A Minibinder Against a Porphyromonas SAD Domain Protein

Let us begin with the surface that the binder covered: a patch of strands, the loops around them, and the N-terminal stretch of the chain. It belonged to our target, a threonyl/alanyl tRNA synthetase SAD domain-containing protein from Porphyromonas.

The target sequence was: MDAPVFNSRNKKEYPPMHTAEHIINQAMCRLFDTGRSTGAHIEWKKSRLDFHAPNTMGDSEAKQLEDEVNRVIALDLPIKYVVTTRSEASQYGVDLSRIPEDSSEAVQIVQVGDYDSCLCIGSHVEHSGQIGHVEIYSHDYYPEEKRWRIRYRLSGEDPKFQE

The starting design, a minibinder of 85 residues, was: QQQDERDLRQFKREFLAELRRLQEENPRPSQEDYQRLMIRFLRQQGLSVNGNRVIRRGSRYSQRSAELQVRWLLNFFRDYFNQRV

Backbone model:
């Protein structure tokens, strides 16, 4: 039988940075009830996330976020991929509104242990410890937009992902 | 026609059960793992694809049902492997 031809993914992602993004998103939800990021630029050396934050965010919140994210990394949680239907994906607590209306039935959920579940087709580490350490090296709060912007970078990542 | 719909629903349930088993055994299936599952599942159902044609080899399904089933299965993954989600 001839198998269907599948395209490879189009871009080379840096898995430690991408998985850190998922952990940061869930940490923001748990610590500050912001929801997940409203904007993102994920790069190899540094990344930026924006959040809707109705109240001012500053150094205390950045420290809490950094501590929580690194705590989760240290748990060395396994990263699992789940391909399922859109209708069954709701049992995973994911935001289905981001799926294009004309997309096919299969969706992929990326799970970071029991800490986070998120729709994602990107590449990730095998377990959270491989991220190394997250430093939130800058943050800005924009009161008119109720927006908190953070920038983060990694150190001590598993060298298997640097190729 | 109503039989075709019932047969399709059963086909979907059986495939999704096999998909769950794959993911329980392998927490990080590759694209090739899903492709092999699709091929294995079709074979277990007595179905194969040659070009644009669905071939039944001992399948319990009518030709129309088999064509609906294969079409559904190929469309199930269409956008997942085209990086649209």
């Amino acid at each position: 039988m001839d198998a269907p031809v599948f395209n490879s993914r189009n871009k080379k992602e840096y898995p430690p940075m991408h998985t850190a993004e998922h952990i940061i998103n869930q940490a923001m939800c748990r610590l500050f009830d912001t929801g997940r990021s409203t904007g993102a630029h994920i790069e190899w050396k540094k990344s930026r996330l924006d959040f809707h934050a109705p109240n001012t965010m500053g150094d205390s919140e950045a420290k809490q976020l950094e501590d929580e994210v690194n705590r989760v990394i240290a748990l060395d949680l396994p990263i699992k991929y789940v391909v399922t239907t859109r209708s069954e994906a709701s049992q995973y607590g994911v935001d289905l509104s981001r799926i294009p209306e004309d997309s096919s039935e299969a969706v992929q959920i990326v799970q970071v242990g029991d800490y986070d579940s998120c729709l994602c087709i990107g590449s990730h580490v095998e377990h959270s410890g491989q991220i190394g350490h997250v430093e939130i090296y800058s943050h800005d709060y924009y009161p008119e937009e109720k927006r908190w912007r953070i920038r983060y970078r990694l150190s001590g990542e598993d060298p298997k992902f640097q190729e | 026609q109503q039989q075709d719909e019932r047969d399709l629903r059963q086909f979907k349930r059986e495939f999704l059960a096999e998909l769950r088993r794959l993911q329980e055994e392998n927490p990080r299936p590759s694209q090739e793992d899903y492709q092999r599952l699709m091929i294995r599942f079709l074979r277990q159902q007595g179905l194969s694809v040659n070009g644009n044609r669905v071939i039944r080899r001992g399948s319990r399904y009518s030709q129309r049902s088999a064509e609906l089933q294969v079409r559904w299965l190929l469309n199930f993954f269409r956008d997942y492997f085209n990086q649209r989600v």

All structures were computed, as was every verdict on whether binding rose, fell or held, and nothing was measured. A script made each variant from the best design so far, which I will call the reference.

Bearing Q83->G, our first variant was predicted to bind far less strongly than the start. The binder's Q83, in the loop after helix 3, had rested against target I121, and the variant could not be placed reliably on the target. Glycine removes the side chain and loosens the backbone, and either effect might have mattered.

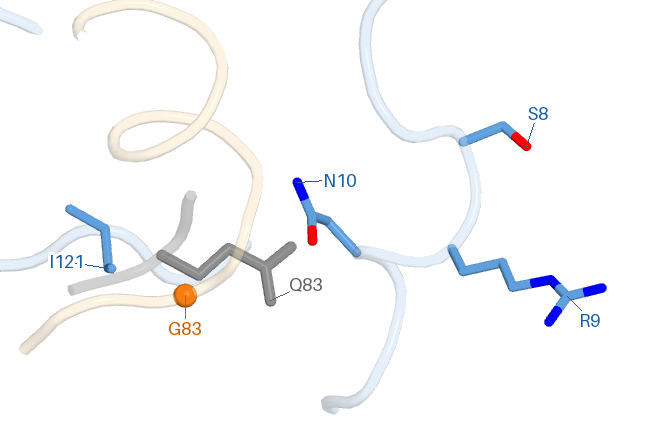
Q83->G is shown with target S8, R9, N10 and I121, with the old side chain gray, the new one orange and target residues blue. These views use one predicted model apiece and draw its polar contacts as dashes; a bond that most other predictions lack is treated as absent in the text.

When the binder carried L19->E, its predicted affinity fell steeply. L19, in helix 1, had only grazed target V83, yet no convincing complex emerged without it. Perhaps a charged carboxylate was costly so near that nonpolar side chain.

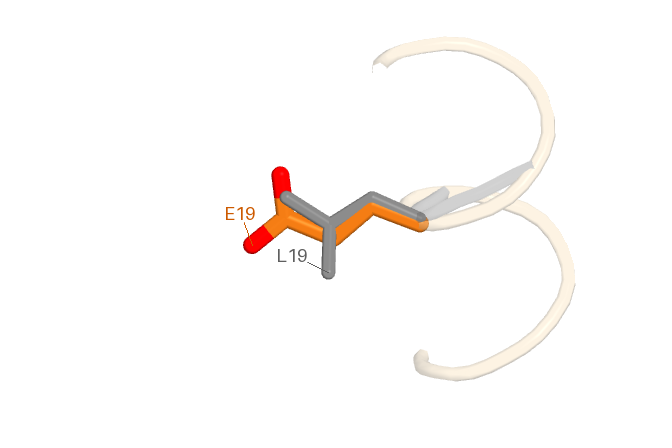
L19->E is shown with the old binder laid onto the new pose and no target residue close enough to draw.

The combination of Q35->M, D79->K and R84->Y was computed to be very unfavorable for binding. In binder helix 2, Q35 had hydrogen-bonded to the backbone of target P4 and leaned on F6. D79, in helix 3, had touched target S103 and hydrogen-bonded with S104, while loop residue R84 had brushed target P100. Reversing the charge at 79 could have upset that loop contact, but the new pose was uncertain and I cannot single out one mutation.

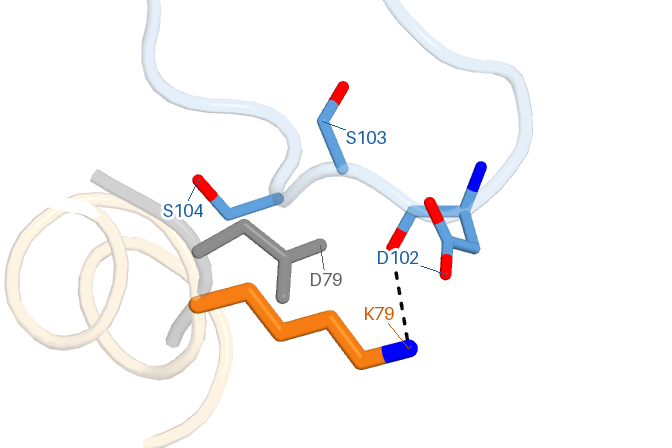
D79->K is shown with target D102, S103 and S104.

Versus the reference, still the starting design, the R28->Q variant was predicted to be much the stronger binder. From the loop after helix 1, arginine had hydrogen-bonded to target Y81 and to the backbone of I79, H124 and V125. Glutamine kept the bonds to I79 and V125 and still lay against Y81 and E126. Elsewhere, binder P29 gained contact with target Y81, and binder F77 lost target F6.

Notice that the position ended up with fewer hydrogen-bond partners. My inference is that a shorter, neutral amide satisfied the exposed backbone while letting the loop settle more comfortably. R28->Q was carried forward.

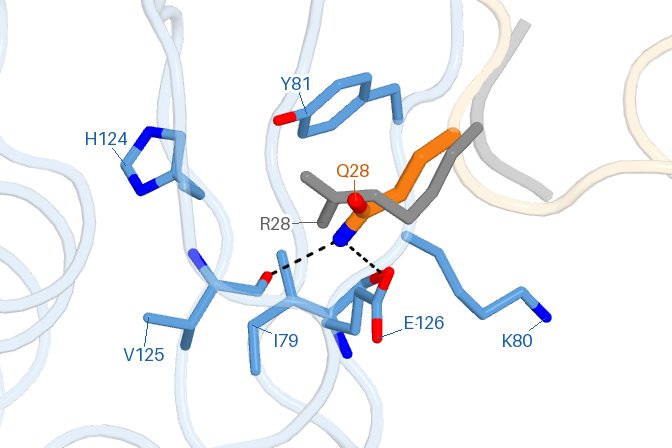
R28->Q is shown with target I79, K80, Y81, H124, V125 and E126.

Against this new reference, P29->F with Q35->W and F81->I bound far worse in the prediction, and had no dependable pose. Binder P29 had met target Y81, while Q35 and helix 3 residue F81 had both met target F6. The mutations may have disturbed the fit around either aromatic ring.

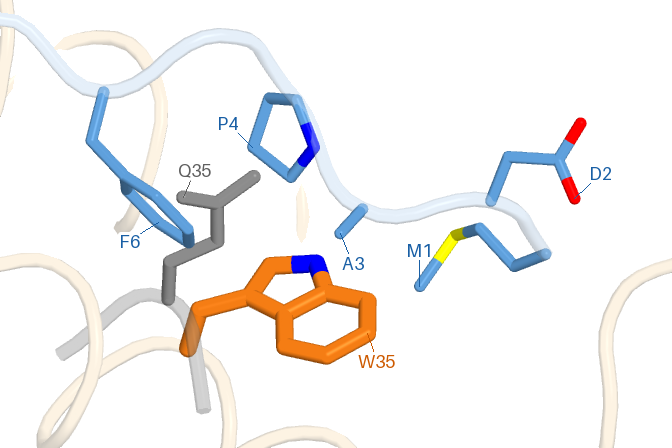
Q35->W is shown with target M1, D2, A3, P4 and F6.

Bearing Q83->G, this time alongside Q28, the binder was predicted to bind less strongly than the reference. Glutamine had skimmed target N10 and I121, and glycine skimmed M1 and I121. Binder W72 gained contact with target E105, but binder L19, P29 and Q35 lost their packing against V83, Y81 and F6, respectively. Extra flexibility in the tail seems to have been felt across the interface.

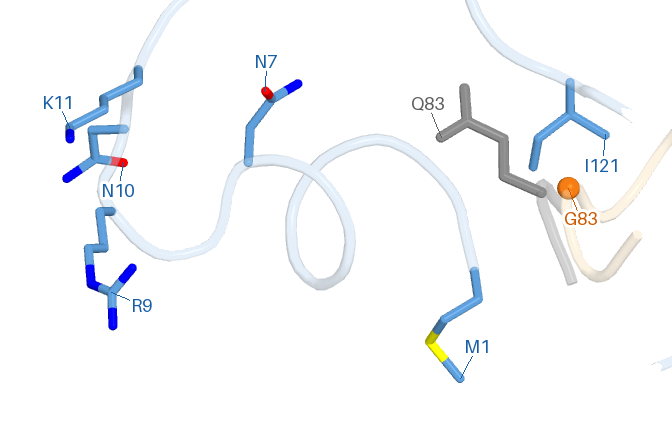
Q83->G is shown with target M1, N7, R9, N10, K11 and I121.

When the binder carried Q31->Y, W72->N and F81->R, its computed affinity dropped sharply, and its placement became unclear. Q31, in helix 2, had joined F81 against target F6, and W72, in helix 3, had lightly touched target E105. Arginine would be a poor substitute in a contact between two nonpolar rings, although its effect was not isolated.

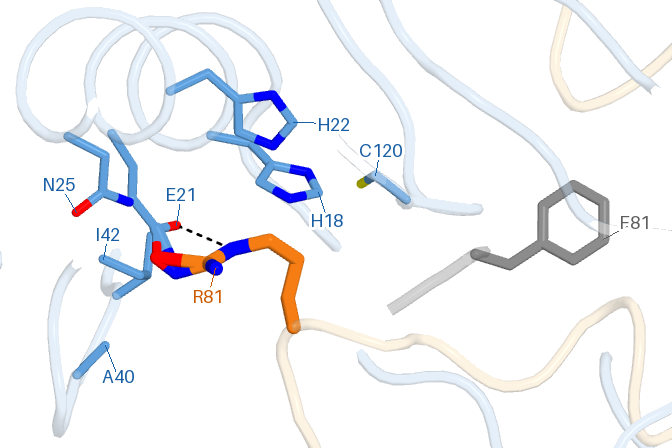
F81->R is shown with target H18, E21, H22, N25, A40, I42 and C120, the old binder laid onto the new pose.

Together, L16->V, F76->H and D79->H were predicted to be strongly unfavorable. L16, in helix 1, had contacted target T85. In helix 3, F76 had covered target E105 and A106, with a backbone hydrogen bond to A106, and D79 had held S104. No reliable complex remained, possibly because smaller or more polar side chains supported those contacts less well.

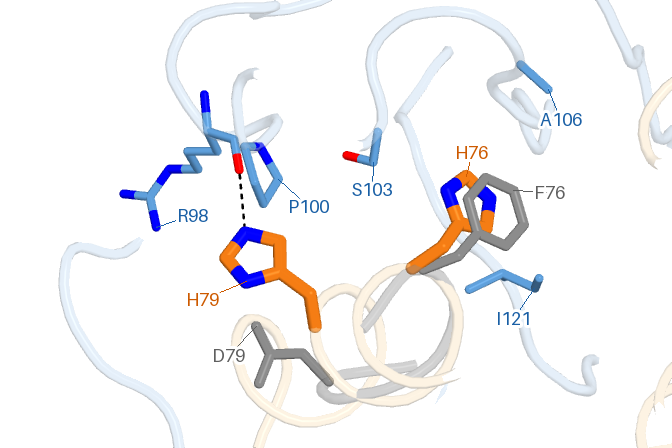
F76->H and D79->H are shown with target R98, P100, S103, A106 and I121, the old binder laid onto the new pose.

Versus the reference, the variant with L19->K, N75->L and D79->E was expected to be much the weaker binder. L19 had sat against target V83, N75 in helix 3 had grazed S104 and E105, and D79 had hydrogen-bonded with S104. With no trustworthy pose, I can only suggest that charge beside V83, or the longer acid at 79, fitted poorly.

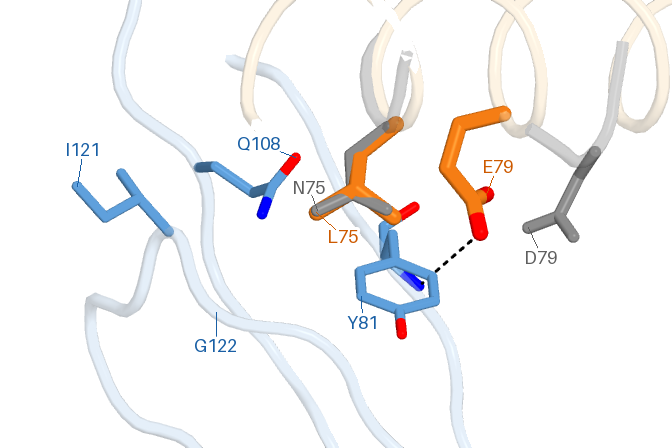
D79->E and N75->L are shown with target Y81, Q108, I121 and G122, the old binder laid onto the new pose.

Compared with the reference, Q28->I was modelled as binding far worse, without a well-defined pose. Isoleucine's branched hydrocarbon side chain cannot make the hydrogen bonds that glutamine had offered to target I79 and V125. Being smaller than arginine and uncharged was apparently not enough.

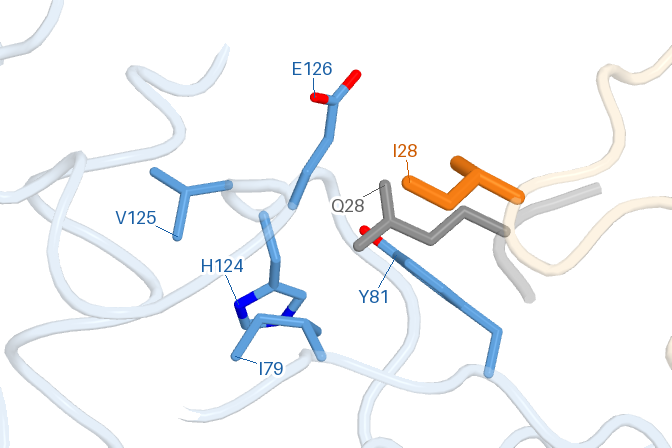
Q28->I is shown with target I79, Y81, H124, V125 and E126.

Bearing Q35->T, N75->V and Y80->R, the binder was predicted to bind much less strongly, and could not be positioned with confidence. Y80, in helix 3, had lain against target V83 and I121 and hydrogen-bonded to Q108. Q35 had met target F6, and N75 had brushed S104 and E105. A charge on the nonpolar patch may have hurt, as may two beta-branched residues in helices.

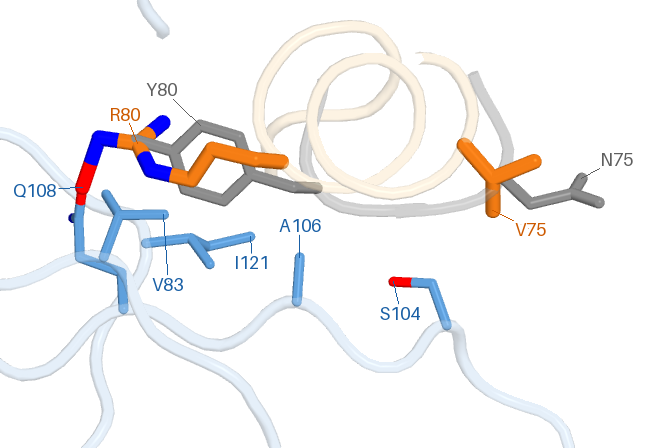
Y80->R and N75->V are shown with target V83, S104, A106, Q108 and I121.

When the binder carried I39->V, its predicted affinity held about steady. I39, in helix 2, had no stable target contact in the reference, and valine only just reached target M1, so there was presumably little to lose. A salt bridge appeared between binder R20 and target E88 without an evident benefit. The reference was retained.

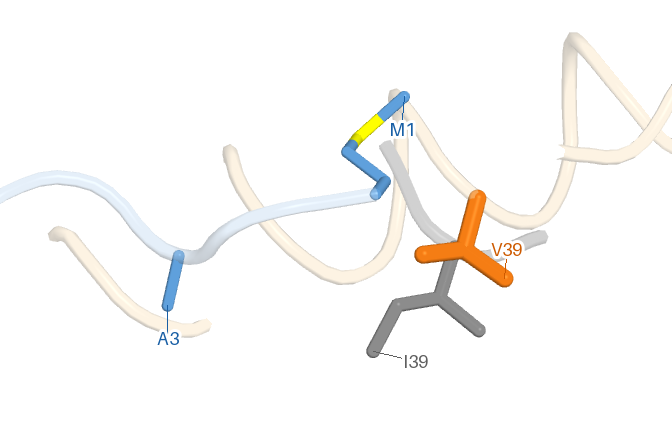
I39->V is shown with target M1 and A3.

The set of K12->R, R78->H and Y80->L was computed to be favorable for binding. In helix 1, K12 had lacked a steady partner, whereas arginine formed a salt bridge with target E105. In helix 3, R78 had hydrogen-bonded to the backbone of target D102, while histidine used its own backbone to bond with S104. Leucine at 80 gave up the hydrogen bond to target Q108, but kept the packing against V83, Q108 and I121 and added A106 and V107.

Both the new charge pair and a snugger nonpolar fit are plausible explanations, and no variant separated them. All three mutations entered the reference.

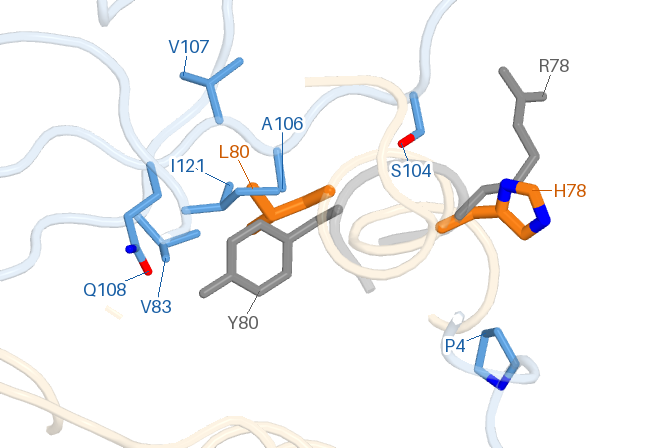
Y80->L and R78->H are shown with target P4, V83, S104, A106, V107, Q108 and I121.

Versus that reference, the variant with L16->K, I39->F and V49->A was predicted to be by far the weaker binder, with no credible pose. L16 had touched target T85, V49 in the binder's first strand had touched target M1, and I39 had no lasting contact. Losing hydrophobic packing could have been responsible, or the bulky phenylalanine could have strained the binder's fold.

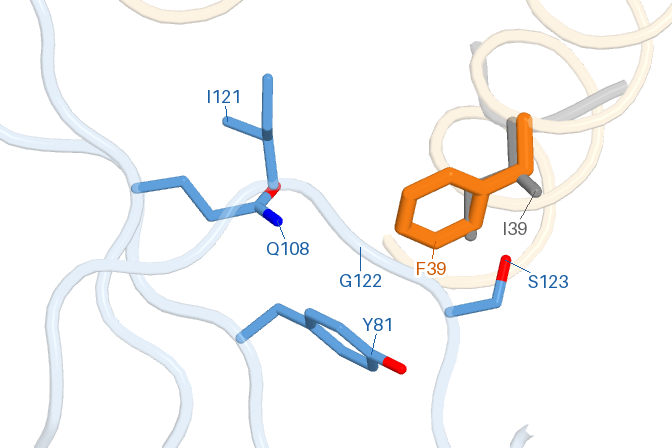
I39->F is shown with target Y81, Q108, I121, G122 and S123, the old binder laid onto the new pose.

Against the same reference, P27->G with H78->R and L80->F bound far worse in the calculation. Loop residue 27 kept its backbone hydrogen bond with target Y81, and arginine at 78 switched from target S104 back to D102. Phenylalanine met the same target residues as leucine and added a backbone bond to S104. These contacts do not explain the loss, though replacing rigid proline with glycine might have made the loop harder to order.

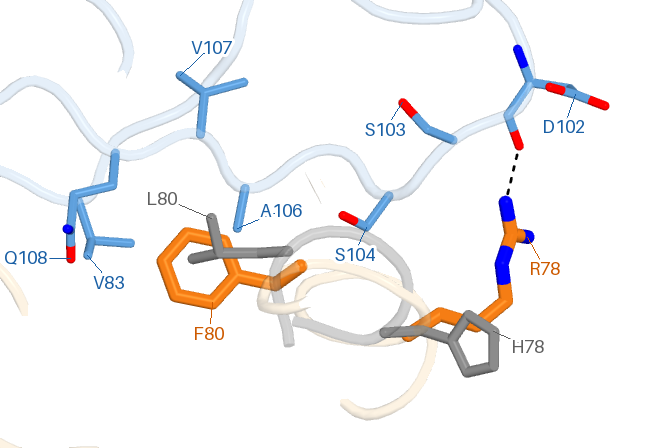
L80->F and H78->R are shown with target V83, D102, S103, S104, A106, V107 and Q108.

So the best design overall carried K12->R, R28->Q, R78->H and Y80->L. It was predicted to bind far better than the start, with a confidently modelled interface.

Its sequence was: QQQDERDLRQFRREFLAELRRLQEENPQPSQEDYQRLMIRFLRQQGLSVNGNRVIRRGSRYSQRSAELQVRWLLNFFHDLFNQRV

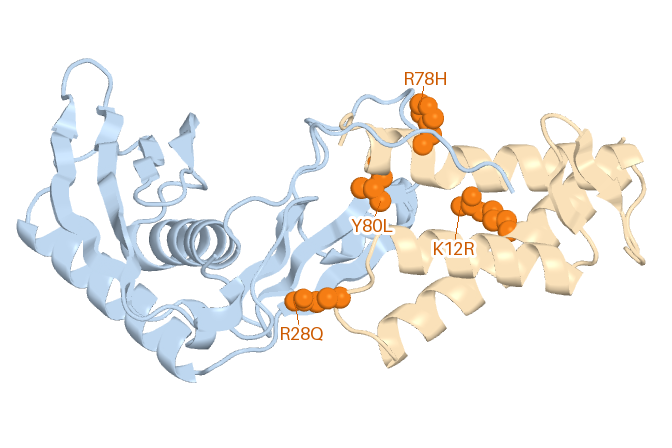
The final complex is shown with the target pale blue, the binder pale orange and the side chains that differ from the start as orange spheres.

What, then, did this target want? Most clearly, the predictions favored a neutral hydrogen-bonding side chain at binder position 28, facing the backbone of target I79 and V125. Glutamine did far better there than arginine or isoleucine, and it was flanked by prolines that met target Y81. The favored design set leucines 19 and 80 against target V83, L16 against T85 and V49 against M1, and it gathered Q31, Q35 and aromatic F81 around target F6. Binder F76, H78 and D79 gripped the target from S103 to A106, with positively charged R12 pairing with target E105. Remember that R12, H78 and L80 were favored only as a set.

The predictions argued against glycine at 83, an acid at 19 and isoleucine at 28. More tentatively, since those mutations came in groups, they discouraged positive charge at 16, 19, 80 or 81, and replacing Q35, D79 or the two loop prolines. Trimming position 39 to valine made little predicted difference.